Mutations in a minibinder against 2-succinylbenzoate–CoA ligase

The chosen site on bacterial 2-succinylbenzoate–CoA ligase mixes nonpolar side chains and exposed strand backbone with acidic and basic groups. A binder must cover the greasy parts without stranding charges away from water or a partner. Here an 80-residue minibinder was mutated in steps, each compared with the best design so far, called the reference. All structures and outcomes were computed, not measured.

Target sequence: MQIRIESEDPVNIPGEILCKGDNVMQGYYKNPEATAAVLTQDGWMRTGDMGVIDEEGYLYIKGRSKSMILGPSGQNIYPEEIESSFNNMPYVVESLVIEDKGNLIALIYPDLEQAEADGLSTEQLTAKMEENRVAVNEDLPNYCKIAATEIFPEEFEKTPKRSIKRFLYQRTQV

Starting binder sequence: SRERRLWNRNKRVIDLFIRIFVLLFGLDEDDEDDIEVELEQLSDNRVKVTLRDEDGSLESTVIVKHPKKEPNGFKFEDVQ

A model of the two together, with the target as the first chain:
Amino acid sequence: MQIRIESEDPVNIPGEILCKGDNVMQGYYKNPEATAAVLTQDGWMRTGDMGVIDEEGYLYIKGRSKSMILGPSGQNIYPEEIESSFNNMPYVVESLVIEDKGNLIALIYPDLEQAEADGLSTEQLTAKMEENRVAVNEDLPNYCKIAATEIFPEEFEKTPKRSIKRFLYQRTQV
Amino acid sequence: SRERRLWNRNKRVIDLFIRIFVLLFGLDEDDEDDIEVELEQLSDNRVKVTLRDEDGSLESTVIVKHPKKEPNGFKFEDVQ
Repeated sequence: MQIRIESEDPVNIPGEILCKGDNVMQGYYKNPEATAAVLTQDGWMRTGDMGVIDEEGYLYIKGRSKSMILGPSGQNIYPEEIESSFNNMPYVVESLVIEDKGNLIALIYPDLEQAEADGLSTEQLTAKMEENRVAVNEDLPNYCKIAATEIFPEEFEKTPKRSIKRFLYQRTQV
Repeated sequence: SRERRLWNRNKRVIDLFIRIFVLLFGLDEDDEDDIEVELEQLSDNRVKVTLRDEDGSLESTVIVKHPKKEPNGFKFEDVQ
């Protein structure tokens, strides 16, 4: 399996992650028409994910191209990258970064089971989410910084494809 | 929980690998929800990821290697 970034500078400028079938395609030659429909003219396929690849060959996923948010100066903001950072924080099960009134906010579905086991009050859990926001922001550029967190007590609604239905949670009118 | 933490640390690469699996095997995008995912921690920075379609007729396995000091990056090793 081969990976390429569609970018003039794959290390510094995020681009779409492309893949090319190699030895991993051995089991599916039973459906050559479906295979041909996904191949580009030069044999690369678009994943719909954005990323960079460093000089050591490590890939860093930024997020889905369709989910990108534009910052105040036209910067590309990849909400899934920020969500990934939140999801690694204490008491966070899943998160969703949205734009609200010109600010980025993080909606958090917390680990209520762990919070209960540790005896956290609602106020203590909220304080933990504020600590998480500060920690996540330390590694973000200014145009990506999260201004607030909001606790969602229920799992985010998902498509059959296991993707969060992001449109249900957007607050910015287009 | 430890299983949730392993999943969360690798969610982005798992989602990418599922998309690659669908693309390379010519599956329908609607079938992404039916892809079975198996995770096995091999070492501090290496996770084995196995994908299977719903009936188990298609399978792909990779080893995901993370850099020691930048855990958000990854490489695929030993693709089958």

Step 1. With Arg12 to Met and Pro67 to His, the binder's predicted association with the target improved. In the binder's first helix, Arg12 had lain against target Ile61 and hydrogen-bonded to its backbone. Methionine gave up that bond, kept the packing and also reached target Glu80, while loop residue His67 rested on target Tyr58 as proline had. A flexible, uncharged chain may suit the surface around Ile61, although neither mutation was tested alone. Both were carried forward.

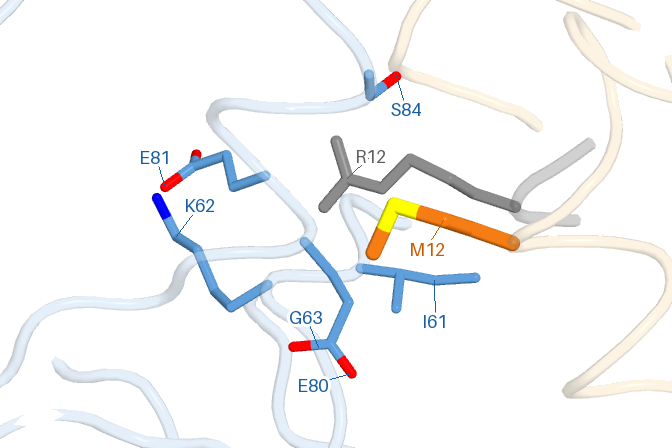
Binder Arg12 to Met near target Ile61 and Glu80, with the old side chain gray, the new one orange and target residues blue. Throughout, dashed lines are the polar contacts of just the one model drawn; the discussion ignores those that don't recur across predictions.

Step 2. The predicted affinity of the variant with Trp7 to Arg and Asp30 to Glu came out even with the reference. Neither position, one helical and one in a loop, had a lasting contact with the target before or after, which probably explains the indifference. The reference was kept.

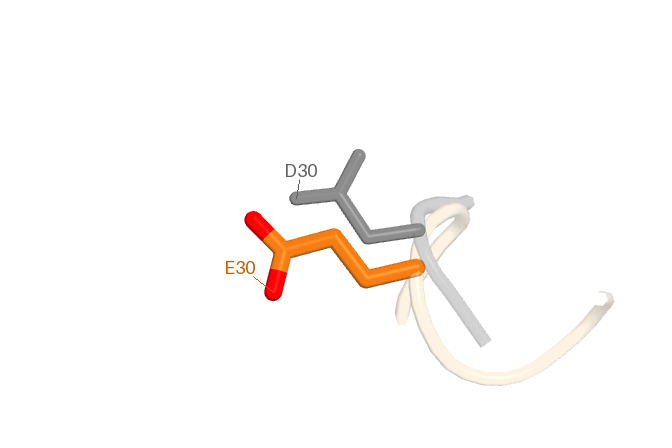
Binder Asp30 to Glu, with no target residue near enough to be drawn.

Step 3. Changing Arg5 to Tyr and Gly73 to Ala was neutral for modelled affinity, and neither was retained. Helix residue 5 lost its faint contact with target Tyr91 and Val92. In a binder loop, alanine's methyl group settled against target Tyr58 and Tyr60, which glycine had only grazed, but the variant gained no advantage.

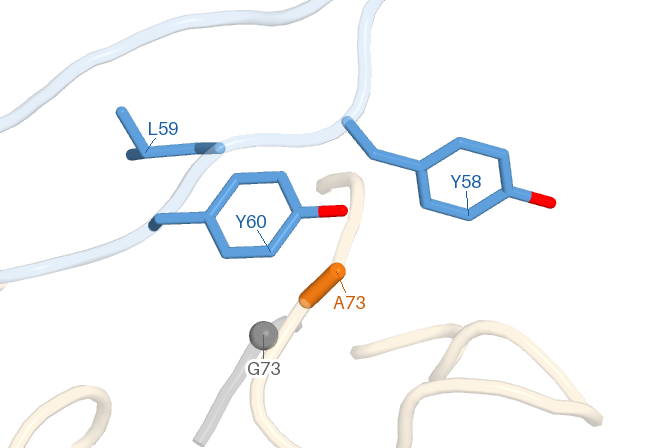
Binder Gly73 to Ala beside target Tyr58, Leu59 and Tyr60.

Step 4. According to the model, Arg4 to Tyr, Gly26 to Lys and His67 to Glu together likely had no effect on binding. Helix residue 4 lost its packing on target Val93 and a salt bridge to target Glu155, while loop residue Lys26 gained packing on target Met25. Glu67 stayed on target Tyr58 but brought a like charge near target Glu56. Gains and losses may have cancelled, and the reference stood.

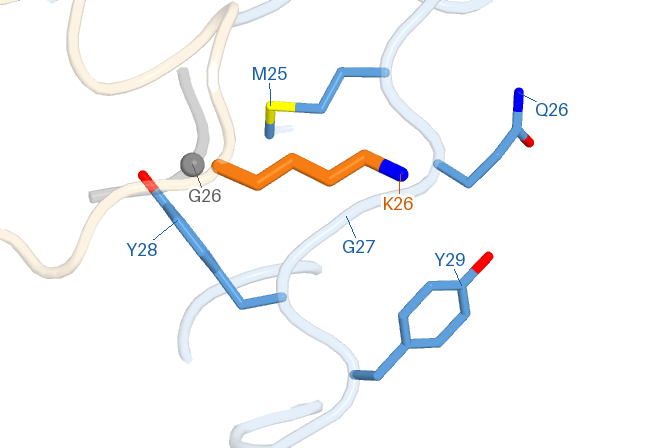
Binder Gly26 to Lys near target Met25 and Tyr28.

Step 5. The sequence containing Ile20 to Met, Glu36 to Asp and Glu70 to Pro was predicted to bind with unchanged tightness and was set aside. On the helix, the longer Met20 kept isoleucine's contacts with target Met1 and Cys19 and added Ile3, suggesting room for either nonpolar shape. Proline removed the loop's hydrogen bond to target Tyr60, and strand residue 36 remained out of contact.

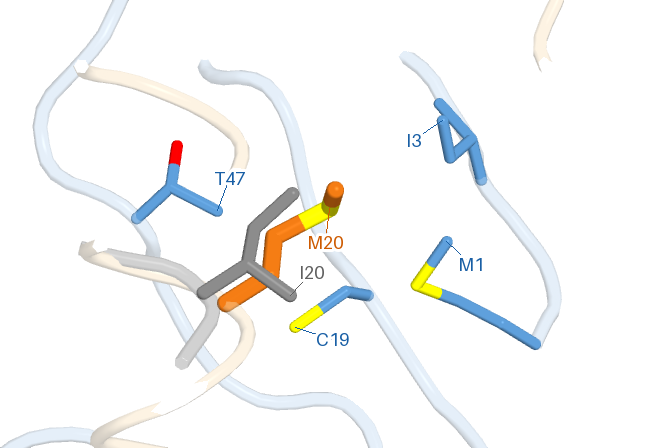
Binder Ile20 to Met among target Met1, Ile3, Cys19 and Thr47.

Step 6. With Ile35 to Asp and Gly73 to Trp, the binder was expected to perform like the reference, which remained in place. Tryptophan spread across target Val52, Ile53, Asp54, Tyr58, Leu59 and Tyr60, far beyond glycine's reach. However, binder Glu70 lost its hydrogen bond to target Tyr60, and loop residue 35 lost its backbone bond to target Arg162. Those losses may have offset the broader coverage.

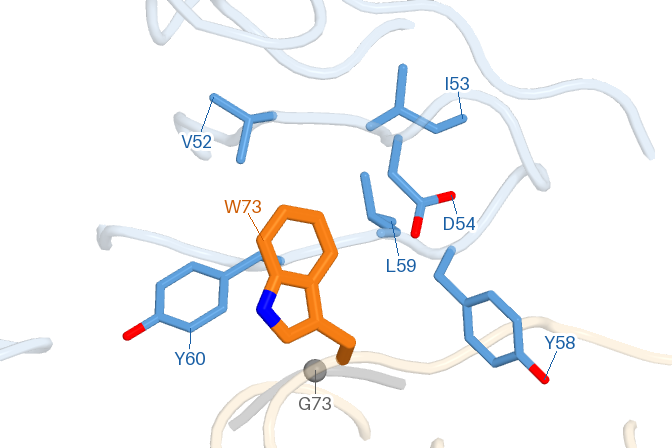
Binder Gly73 to Trp beside target Val52, Asp54, Tyr58 and Tyr60.

Step 7. With Leu24 to Tyr, Ile35 to Leu and Glu70 to Arg, the predicted association seemed to hold. Helix residue 24 moved its contact from target Lys20 to Gly21, and Arg70 lay against target Tyr60 in place of a hydrogen bond. Leu35 preserved the backbone bond to target Arg162, an interaction that needs no particular side-chain atom. None was carried forward.

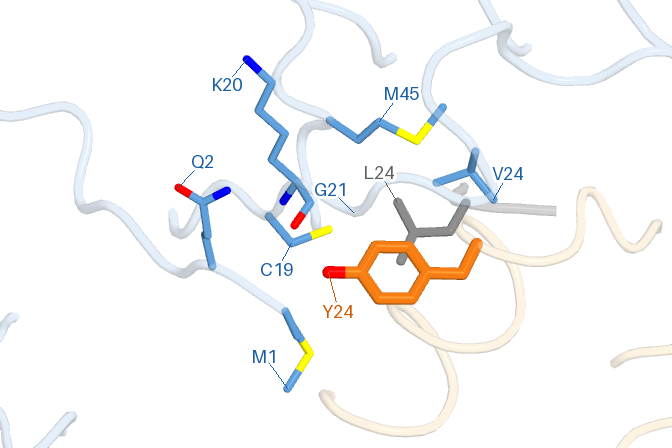
Binder Leu24 to Tyr near target Lys20 and Gly21.

Step 8. The variant with Gly73 to Glu and Lys75 to Arg matched the reference in computed affinity and was not adopted. Glu73 touched target Tyr60 but approached the like-charged target Asp54. On the binder's fourth strand, Arg75 still lay along target Gly57 and Tyr58, without lysine's hydrogen bond to the backbone of target Glu56. Binder Glu70 also lost its bond to target Tyr60, though a new salt bridge between binder Asp53 and target Lys30 may have compensated.

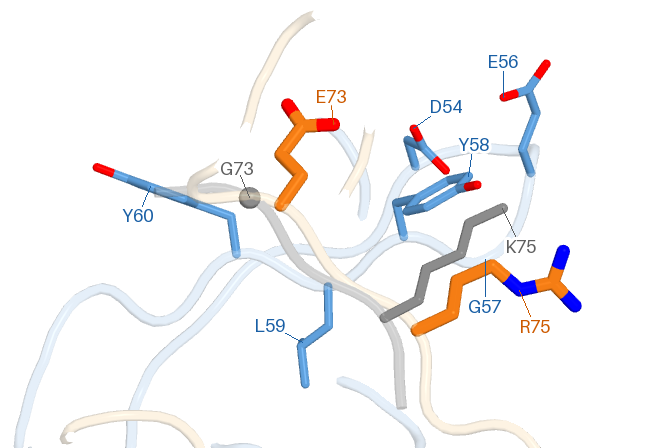
Binder Lys75 to Arg and Gly73 to Glu near target Asp54, Glu56, Tyr58 and Tyr60.

Step 9. Substituting Thr61 to Ile and His66 to Gln left predicted affinity where it was, so the reference was unchanged. Both lie on the binder's third strand. Residue 61 stayed clear of the target and residue 66 only brushed target Tyr58, so their chemistry probably mattered little to the interface.

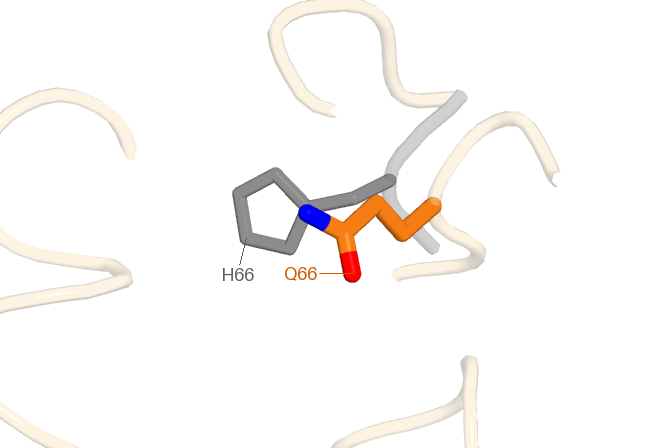
Binder His66 to Gln, with no target residue close enough to appear.

Step 10. In the model, Arg5 to Tyr with Ile18 to Thr likely made no difference to binding, and both were dropped. These helix positions had only skimmed the target, Arg5 at target Tyr91 and Val92 and Ile18 at target Arg162. Their replacements made no stable contact, but there had apparently been little to lose.

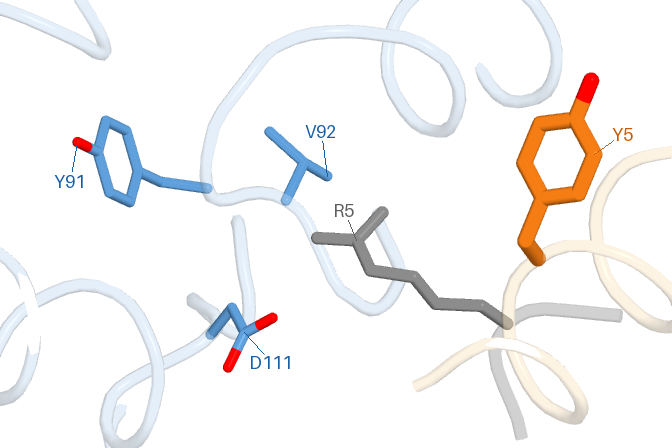
Binder Arg5 to Tyr near target Tyr91, Val92 and Asp111.

Step 11. The sequence containing Leu23 to Ile, Glu70 to Asn and Phe74 to Asn was predicted to bind about as tightly as the reference, which was kept. Helix residue Ile23 held target Val38 and Met45 but released Thr47, and Asn70 exchanged a hydrogen bond to target Tyr60 for packing. Asn74 lost the ring's contacts with target Leu59 and Ile61, yet preserved the backbone pairing with Leu59 and added a side-chain bond to that backbone. Binder Val13 now covered target Ile61, perhaps making up for the missing ring.

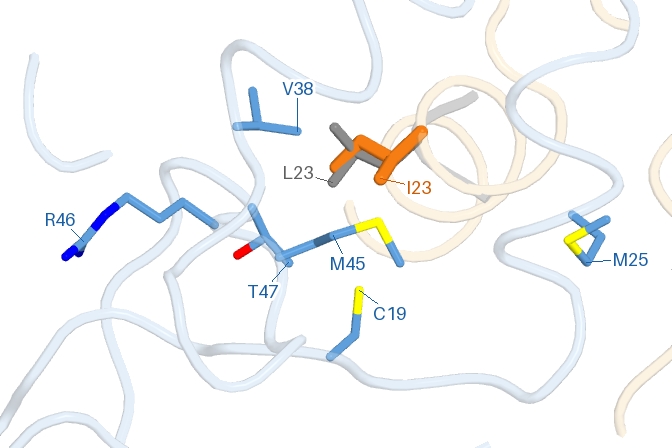
Binder Leu23 to Ile near target Val38, Met45 and Thr47.

Step 12. With Met12 to Leu and Glu36 to Trp, the binder performed like the reference in the predictions and did not replace it. Leucine retained methionine's contacts with target Ile61 and Glu80 and added Ser84, while Trp36 found no partner. Position 12 thus appeared to accept either medium-sized nonpolar side chain.

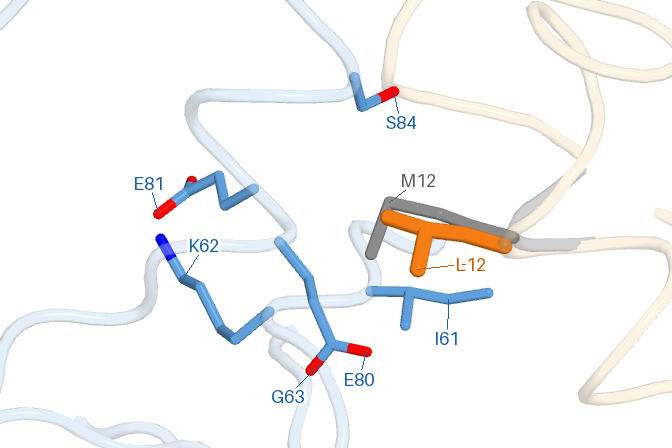
Binder Met12 to Leu near target Ile61, Glu80 and Ser84.

Step 13. With Ile35 to Val and Gly73 to Ala, the modelled association stayed level, and neither mutation was kept. Ala73 again met target Tyr58 and Tyr60, whereas Val35 lost the backbone bond to target Arg162. As in step 6, that bond seemed expendable in this reference, at least alongside added packing at position 73.

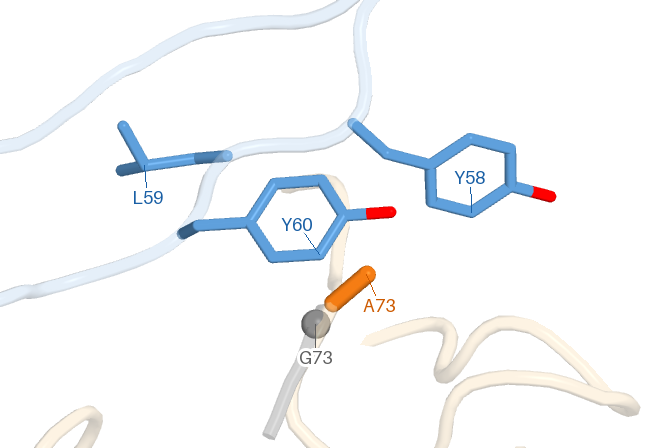
Binder Gly73 to Ala next to target Tyr58, Leu59 and Tyr60.

Step 14. The predicted affinity of the variant with Trp7 to Arg, Asp34 to Tyr and Arg46 to Val came out ahead, and all three entered the reference. Loop residue Asp34 had made no lasting contact, but tyrosine lay against target Pro160, a favorable pairing of aromatic and proline rings. Binder Ile18 and Val22 gained packing on target Lys161, and binder Arg4 formed a salt bridge with target Asp111, though binder Leu23 left target Thr47. Arg7 sat near the like-charged target Arg162, and strand residue 46 stayed out of contact. Tyr34 was the most plausible contributor, but it was never isolated.

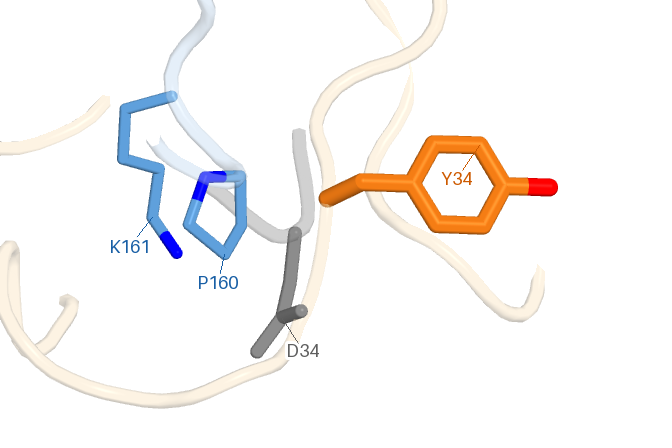
Binder Asp34 to Tyr beside target Pro160 and Lys161.

Step 15. Changing Ile18 to Glu and Ile35 to Lys sharply reduced predicted affinity, and the pair was rejected. In the new reference, Ile18 lay against target Lys161 and Arg162, while Ile35 packed on Lys161 and made backbone bonds to target Pro160 and Arg162. Glu18 only grazed Lys161, Lys35 lost contact, and binder Val22, Asp31 and Asp33 lost interactions with that lysine. Charged replacements probably served poorly against the hydrocarbon stems of these basic residues. Both positions had tolerated polar residues earlier, when they were less engaged.

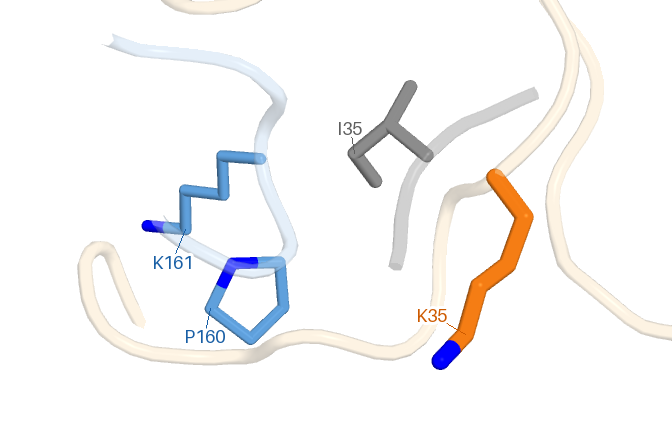
Binder Ile35 to Lys near target Pro160 and Lys161.

Step 16. By the model's account, Lys11 to Pro, Lys65 to Glu and Phe76 to Leu likely diminished binding greatly, so the reference stood. Pro11 lost lysine's faint contacts with target Asn87 and Ile164. On the strands, Glu65 gained a hydrogen bond to target Tyr58, and Leu76 kept contact with target Met1 and Ile3. The binder shifted, however, separating its Arg4, Met12 and Ile18 from target Asp111, Lys62 and Lys161, respectively. Proline lacks the amide hydrogen that a helix needs and may have distorted this one, although its effect was not isolated.

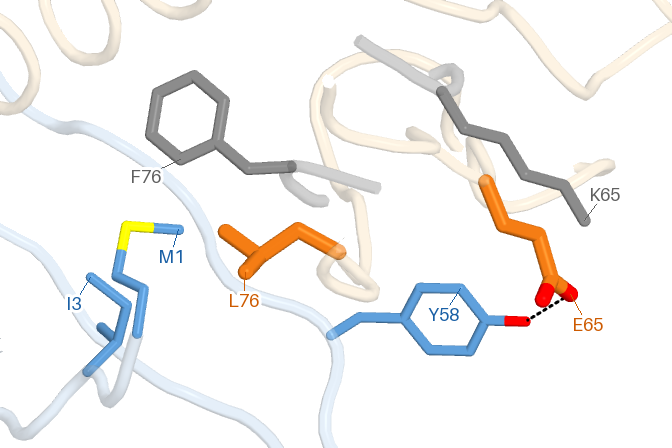
Binder Phe76 to Leu and Lys65 to Glu near target Met1, Ile3 and Tyr58.

Step 17. The sequence containing Asp30 to Glu and Val62 to Tyr was predicted to bind more loosely and was discarded. Residue 30 remained out of contact, while strand residue Tyr62 pressed on target Met1, which valine had scarcely reached. Binder Leu23 gained target Cys19 and Thr47, but binder Ile18 and Val22 came away from target Lys161, and Ile18 from target Arg162 too. The bulkier ring may have altered the seating, though the local contacts did not explain the decline.

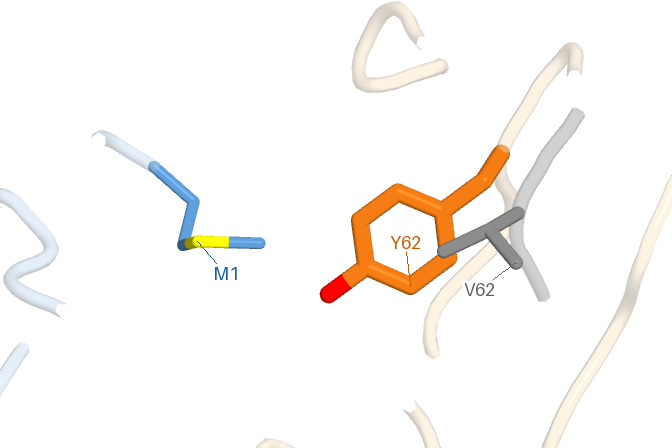
Binder Val62 to Tyr beside target Met1.

Step 18. With Asn8 to Lys, Val13 to Ala and Asp30 to Glu, the binder was predicted to fall far short of the reference and was not kept. Asn8 had hydrogen-bonded to the backbone of target Val93, whereas the longer lysine bonded to that of target Val92 and lay against target Asn87. Ala13 lost a light touch on target Ile61, and residue 30 still had no partner. Binder Met12 left target Lys62, and binder Ile18 left target Lys161 and Arg162, suggesting that the helix sat less well. No single mutation could be blamed.

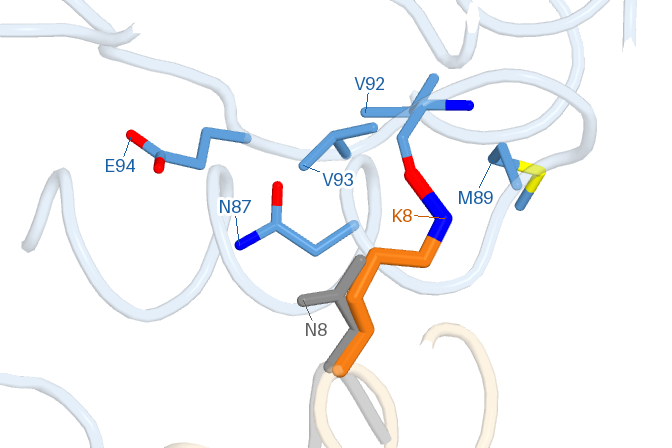
Binder Asn8 to Lys near target Asn87, Val92 and Val93.

The best design came from step 14 and combined Trp7 to Arg, Arg12 to Met, Asp34 to Tyr, Arg46 to Val and Pro67 to His. It was predicted to bind far better than the starting design, with a confidently modelled interface.

Final binder sequence: SRERRLRNRNKMVIDLFIRIFVLLFGLDEDDEDYIEVELEQLSDNVVKVTLRDEDGSLESTVIVKHHKKEPNGFKFEDVQ

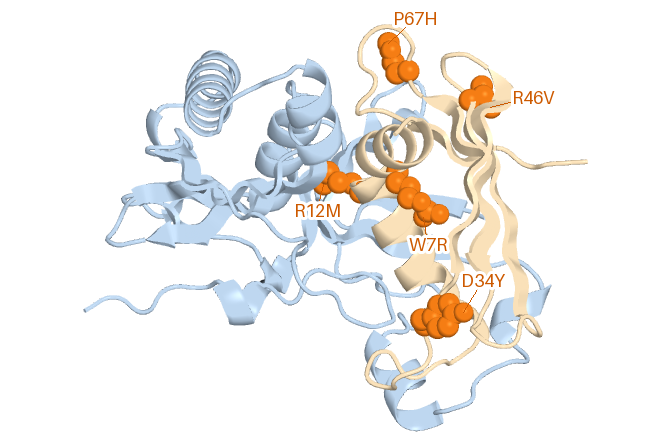
The final complex, with the target pale blue, the binder pale orange and side chains that differ from the start as orange spheres.

The predictions favored a helix presenting nonpolar side chains: Met or Leu at 12 and Leu at 16 over target Ile61, and aliphatic residues at 20 and 23 against target Met1, Cys19, Val38 and Met45. Binder residue 74 paired its backbone with target Leu59, and a hydrophobic residue at 76 covered target Met1 and Ile3. Polar anchors included binder Asn8 on the backbone of target Val93 and salt bridges from binder Arg4 and Arg19 to target Asp111 and Asp49, although Arg4 proved replaceable in an earlier reference.

At the target loop from Pro160 to Arg162, the favored arrangement was an aromatic ring at binder position 34, aliphatic residues at 18, 22 and 35, and an acid at 31 to meet the target lysine's charge. Every variant predicted to be weaker loosened the contact between binder position 18 and target Lys161. Extra bulk at 73 brought no predicted gain. The changes to avoid, each seen only in combination, were charges at 18 and 35, proline within the helix, a large ring at 62, and Lys at 8 with Ala at 13.